User: A methionine sits on one strand of this site, with arginines on the same strand and a neighbouring one. The target is a META domain-containing protein from Ideonella, possibly just one domain of it, and the binder is a nanobody.

Target: MEHRPLRGTYWKVVELGGAKVAVSDRVQEPHLNFSASELRVSGSSGCNRLMGSFEHQGAALKFGPLAGTRMACLEPALASQEQQIFTQLQRVRSYRIHGDDLALLDATGQVSLKLQSVMLR

Starting nanobody: QVQLQESGGGLVQAGGSLRLSCAASGSTFSKLGIGWYRQAPGKQRELVAVIFRDMTYYADSVKGRFTISRDNAKNTVYLQMDSLRPEDTAVYYCNAIASIIGGEDYWGQGTQVTVSS

Predicted complex (target, then binder):
Amino acid sequence: MEHRPLRGTYWKVVELGGAKVAVSDRVQEPHLNFSASELRVSGSSGCNRLMGSFEHQGAALKFGPLAGTRMACLEPALASQEQQIFTQLQRVRSYRIHGDDLALLDATGQVSLKLQSVMLR
Amino acid sequence: QVQLQESGGGLVQAGGSLRLSCAASGSTFSKLGIGWYRQAPGKQRELVAVIFRDMTYYADSVKGRFTISRDNAKNTVYLQMDSLRPEDTAVYYCNAIASIIGGEDYWGQGTQVTVSS
């Protein structure tokens, strides 16, 4: 079975802390892109763009400082979800990929985020 | 913390160009992410462009026409706006990129850009 590479793939966030993410047509779907050529990550937390750095060696993965833009997030559920995305990303210490599925894991091996690749991007 | 000042707005005919400046104070400027936003009357503020280290992002509506750049020697971020359209008319604001916590309240006066047909 071929697995998507971590870097150079568009990763749509589908679960956060065990719950499916909420999506609205008024905001961008939450997603991550790990740059193929630099140790940079970018994407969306929904209401805002997120940007930062990461360290990656084998299955070990740790985000450096993350910054987000300052767009108002008017729906309380989306605002709470956005904040949780930033919180959970800072807890990530490793990852697993199986086919099109990416799991970001915390230090205890629990899944912090689940993501799915969007093919042919 | 850093202090930011927008400037460079004005009146221009469609197809023209303007360069906006976001001047910052502080020794950590090169590590600072800066976003440009705009708000037209009766509309929500929208993101226009972001620069953070060597990374940039542009809203689809301005991609290919606007260029964000940084001059660390002058502690300034620029938004070069080319091929301006009447739809680009808005007050333009710059603000630091930060974690999403807090800080929803403070925006500067901005700089008015008016594009006449």

How should I read the results?

Advisor: The structures and effects on binding are a prediction model's estimates, and none is measured. Numbering runs sequentially along each chain, without an antibody scheme. Every mutation is in the nanobody, and each round is compared with the baseline, the best design so far.

User: What comes of Gly33 to Met in CDR1, with Ser99 to Gly in CDR3?

Advisor: The starting design has no reliable pose, so neither old residue has contacts to describe. The double mutant ranks far better and becomes the baseline. Met33 lies against the target's Met51 and Ala67, while Gly99 only grazes its Leu66. Methionine plausibly supplies a hydrophobic anchor that glycine cannot, though the mutations arrive together and neither can take sole credit.

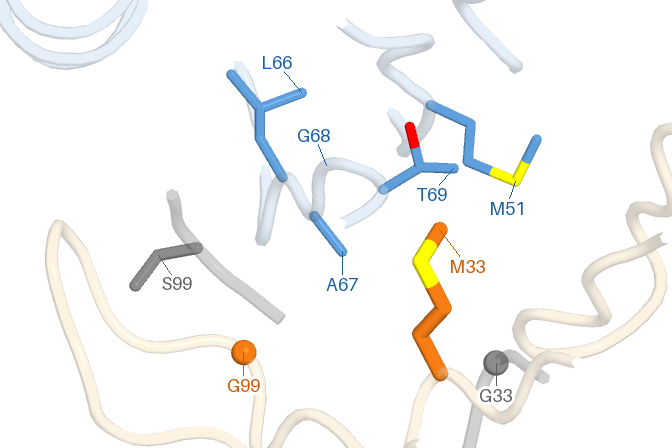
Gly33 to Met and Ser99 to Gly near the target's Met51, Leu66 and Ala67, with old side chains gray, new ones orange and target residues blue. Throughout, dashed lines are the polar contacts of just the one model drawn; a bond that most other predictions lack is treated as absent in the text.

User: What about Ile101 to Leu with Asp105 to Leu, both in CDR3?

Advisor: Ile101 rests on the target's helical Gln90, and Asp105 packs and forms a salt bridge with its loop residue Arg70. Predicted binding is greatly reduced, so the baseline stays. No dependable pose remains. Losing the charge pair is a likely cause, but the altered branching at 101 could also matter.

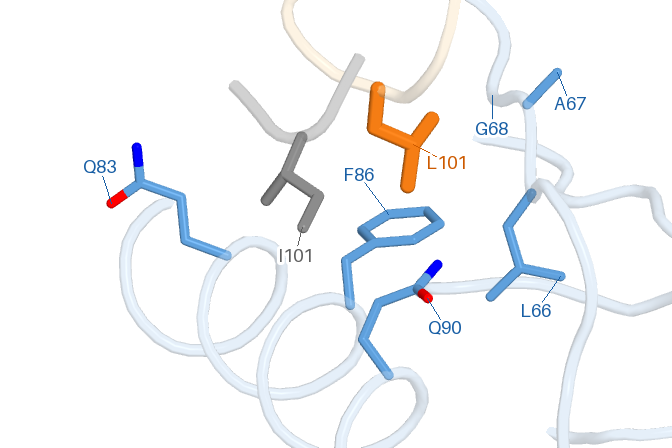
Ile101 to Leu, with the target's Gln83, Phe86 and Gln90.

User: And Met55 to Trp in CDR2?

Advisor: Met55 lies across the target's strands, touching Arg40, Met51 and Gly52. The mutant ranks worse and is dropped. Tryptophan keeps Arg40 and Met51 but misses Gly52, and the nanobody's Asp54 is no longer near the target's like-charged Glu38. That relief is apparently not enough, and a flexible chain probably fits here better than a broad, rigid ring.

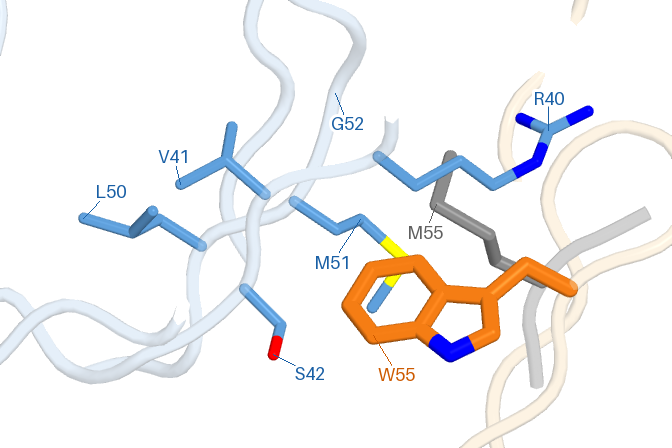
Met55 to Trp, with the target's Arg40, Met51 and Gly52.

User: How does Phe52 to His fare, also in CDR2?

Advisor: Phe52 covers the target's Met51, Gly52 and Ala67. The modelled interface deteriorates, so phenylalanine stays. Histidine reaches only Met51. Elsewhere, the nanobody's Tyr37 gains contact with the target's Met71, while Ile101 leaves Gln90. A smaller, more polar ring seems to cover this nonpolar patch poorly.

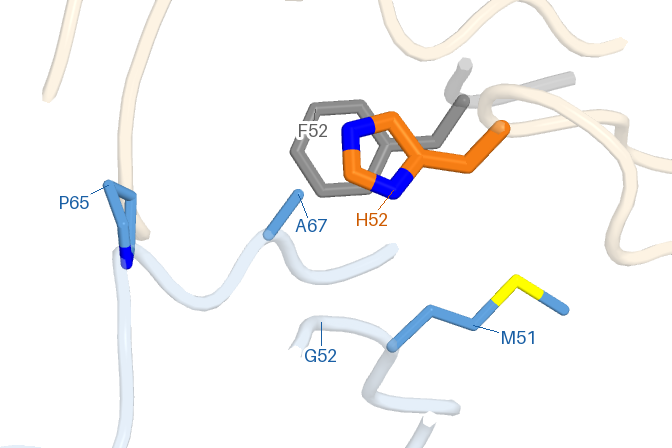
Phe52 to His, with the target's Met51, Gly52 and Ala67.

User: And Phe52 to Tyr?

Advisor: From the same phenylalanine contacts, this mutation is expected to enhance affinity, and it joins the baseline. Tyrosine holds the target's Met51 and Ala67, although the Gly52 contact goes, as does that of Ile101 with Gln90. The contacts do not explain the gain. Its hydroxyl may help by adding a polar tip to the same ring.

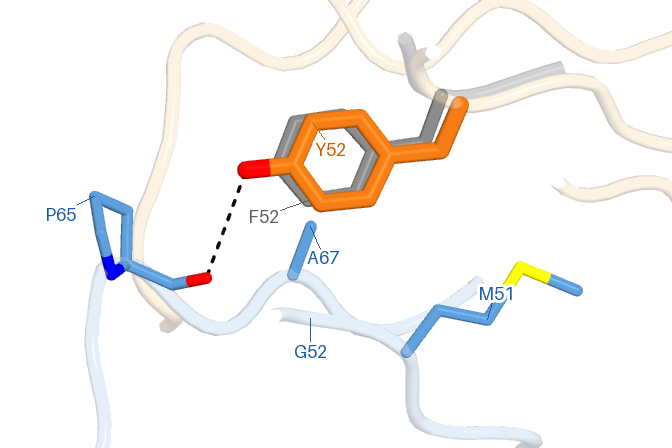
Phe52 to Tyr, with the target's Met51, Pro65 and Ala67.

User: What does Asp105 to Phe do?

Advisor: Asp105 still packs against the target's Arg70 and pairs with its charge. The mutant is far inferior by the score and is set aside. Phenylalanine touches Arg70 but cannot form the salt bridge. With only this position changed, the result suggests that the negative charge matters more than contact alone.

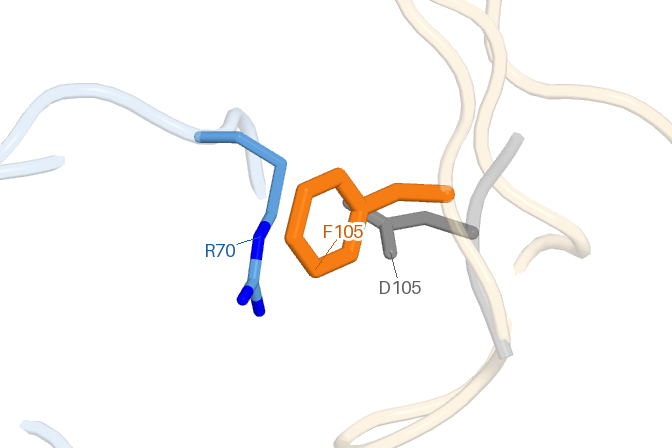
Asp105 to Phe, with the target's Arg70.

User: How about Tyr52 to Ser?

Advisor: Tyr52 sits on the target's Met51 and Ala67. Serine ranks far worse, leaving the baseline as it is. The model cannot place this variant with confidence. Serine has a hydroxyl, but presumably lacks the reach and nonpolar surface that the ring provides.

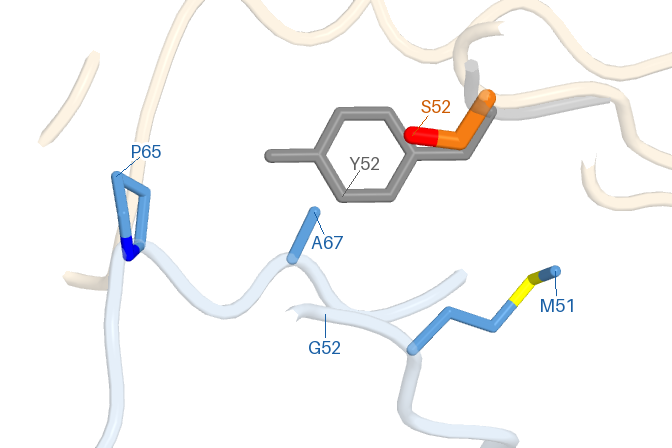
Tyr52 to Ser, with the target's Met51, Gly52 and Ala67.

User: And Tyr52 to Asn?

Advisor: The ring being replaced again spans the target's Met51 and Ala67. Predicted binding falls sharply, and tyrosine is kept. Asparagine touches only Met51, as histidine does. A short polar amide appears unable to bridge the strand and the loop.

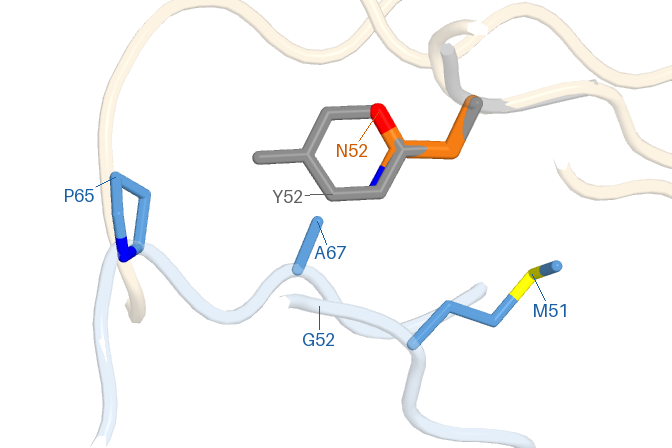
Tyr52 to Asn, with the target's Met51, Gly52 and Ala67.

User: What happens with Asp54 to Glu and Tyr57 to Phe, both in CDR2?

Advisor: Asp54 forms a salt bridge with the target's Arg40, close to its negative Glu38, and Tyr57 leans on its Arg49 and Met51. The pair ranks worse and is not carried forward. Glu54 keeps the bridge, adds packing on Arg40 and avoids Glu38, while Phe57 retains the tyrosine's contacts. Nothing there explains the decline, and either mutation could be responsible.

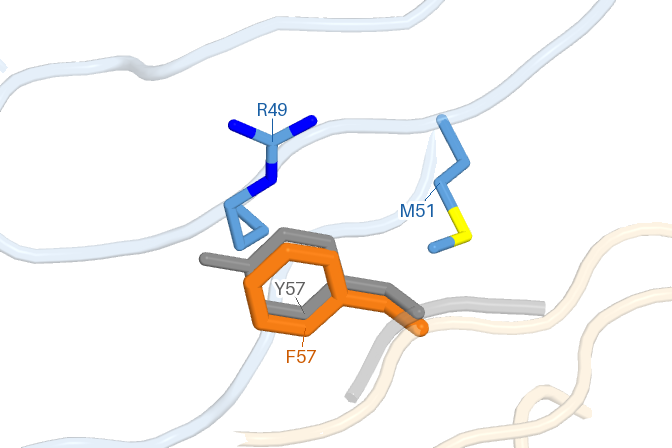
Tyr57 to Phe, with the target's Arg49 and Met51.

User: And Tyr57 to Arg together with Asp105 to Ser?

Advisor: Tyr57 lies on the target's Arg49 and Met51, and Asp105 pairs with its Arg70. This combination is expected to reduce affinity greatly, so the baseline holds. No trustworthy pose emerges. Arginine would bring positive charge near Arg49, and serine cannot make the salt bridge, so either could contribute.

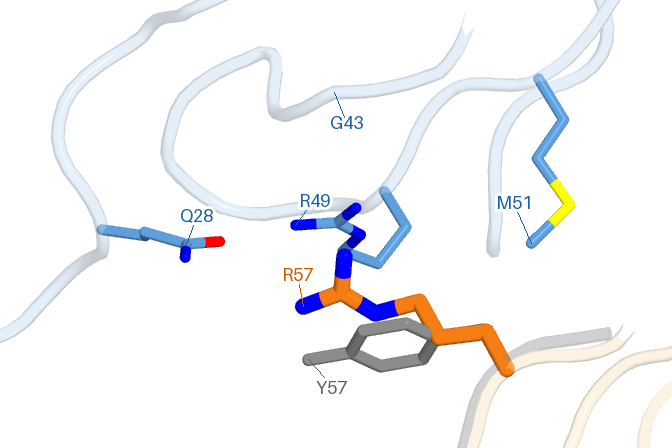
Tyr57 to Arg, laid onto the earlier design's pose, with the target's Arg49 and Met51.

User: What about Arg53 to Leu in CDR2?

Advisor: Arg53 just brushes the target's Pro65. The modelled interface improves, and Leu53 enters the baseline. Leucine settles against the target's Arg40. Arginine's stem offers nonpolar surface, so leucine can probably pack there without bringing another positive charge close.

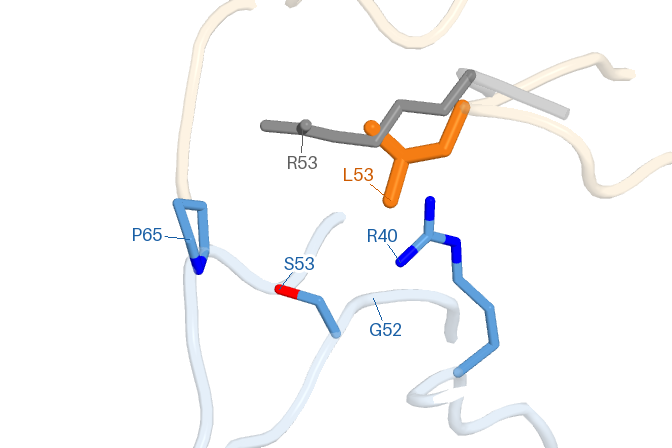
Arg53 to Leu, with the target's Arg40, Gly52 and Pro65.

User: How does Asn95 to His turn out, at the base of CDR3?

Advisor: Asn95 makes only glancing contact with the target's Arg70. Histidine is superior by the score and is carried forward. It packs against Arg70, although the nanobody's Ile97 loses that residue and Ile101 loses the target's Phe86. A compact ring may support the arginine better than a small amide does.

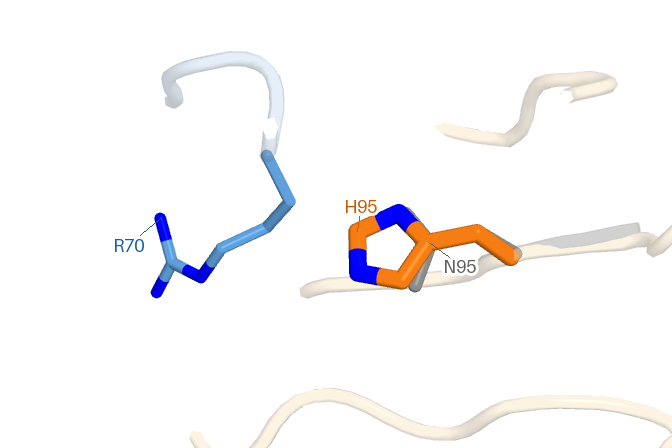
Asn95 to His, with the target's Arg70.

User: And Leu53 to Asp?

Advisor: In the current baseline, Leu53 touches the target's Arg40 and Gly52. The mutant ranks far worse, so leucine remains. Aspartate forms a salt bridge with Arg40 but gives up the packing. The nanobody's Asp54 already pairs with that arginine, so another acid may mostly crowd negative charge together. With arginine also ranking below leucine, the position seems to prefer a nonpolar side chain.

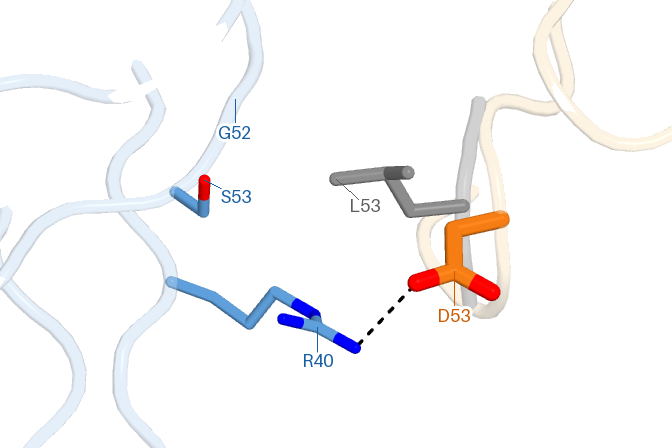
Leu53 to Asp, with the target's Arg40, Gly52 and Ser53.

User: What does His95 to Tyr give?

Advisor: His95 rests against the target's Arg70. Predicted binding is much reduced, and histidine stays. Tyrosine only skims Thr69 and Arg70, while the nanobody's Ile100 and Ile101 pick up the target's Pro65 and Phe86, respectively. The longer ring may not fit, shifting CDR3. Histidine's size seems to suit a space that asparagine underfills.

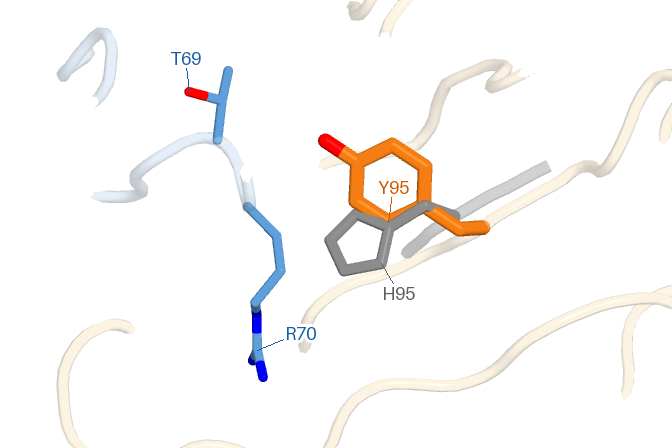
His95 to Tyr, with the target's Thr69 and Arg70.

User: How about Met33 to His?

Advisor: Met33 now reaches the target's Met51 and the loop residues Ala67, Gly68 and Thr69. The modelled interface deteriorates badly, and the mutation is discarded. Histidine keeps Ala67 and Thr69 but loses Met51 and Gly68. The nanobody's Leu53 also leaves Gly52, while Ile101 gains Phe86. A flexible, nonpolar chain probably follows this surface better than a polar ring.

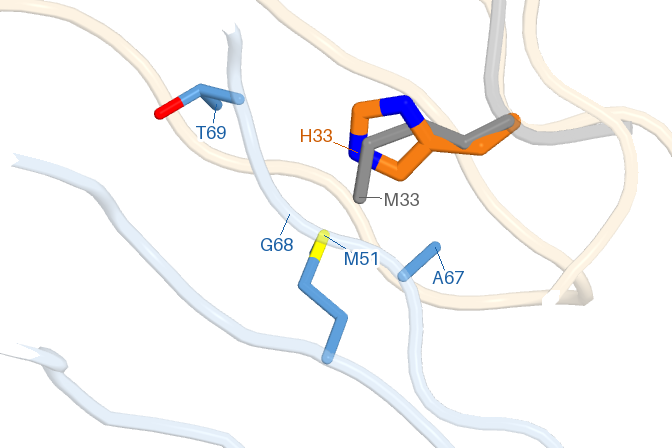
Met33 to His, with the target's Met51, Ala67, Gly68 and Thr69.

User: And Tyr52 to Leu?

Advisor: In this baseline, Tyr52 covers the target's Met51, Gly52 and Ala67 and hydrogen-bonds to the backbone of its Pro65. Leucine ranks worse and is not kept. It touches only Met51 and cannot make that bond. Again Leu53 loses Gly52 and Ile101 gains Phe86. Hydrophobicity alone seems insufficient, as only phenylalanine and tyrosine are seen to reach Ala67.

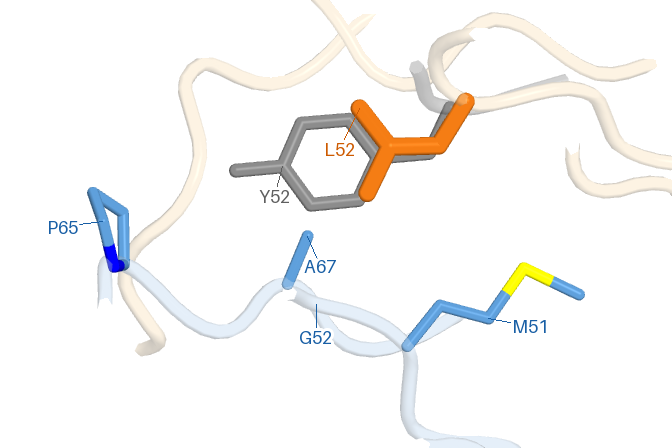
Tyr52 to Leu, with the target's Met51, Pro65 and Ala67.

User: Which design is best overall?

Advisor: It is the one carrying Gly33 to Met, Phe52 to Tyr, Arg53 to Leu, Asn95 to His and Ser99 to Gly. It ranks far better than the start, and its predicted interface is confident.

Final nanobody: QVQLQESGGGLVQAGGSLRLSCAASGSTFSKLMIGWYRQAPGKQRELVAVIYLDMTYYADSVKGRFTISRDNAKNTVYLQMDSLRPEDTAVYYCHAIAGIIGGEDYWGQGTQVTVSS

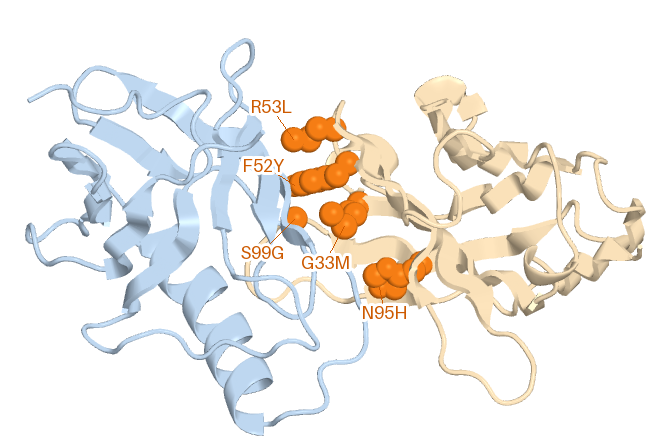
The whole final complex, with the target pale blue, the nanobody pale orange and the side chains that differ from the start as orange spheres.

User: So what does this target want from a binder?

Advisor: The predictions favor nonpolar cover over the target's Met51 and the loop around Ala67. On the nanobody, that means flexible methionines at 33 and 55 and a large aromatic ring at 52, preferably tyrosine, which can also bond to the target's backbone. Val50 and Leu47 extend this surface toward the target's Thr69 and Met71.

The target's arginines carry much of the rest. Arg70 is best met by an acid at 105 and a compact histidine at 95, with the framework's Tyr37 and Trp107 alongside and Tyr37 bonding to its backbone. Arg40 takes leucine packing from 53 and a salt bridge from Asp54. Tyr57 rests on Arg49 and Ile101 on Gln90, though neither position is varied alone.

The predictions argue against removing the charge at 105, small or non-aromatic residues at 52, histidine at 33 or 52, a charge at 53, and rings as large as tryptophan at 55 or tyrosine at 95.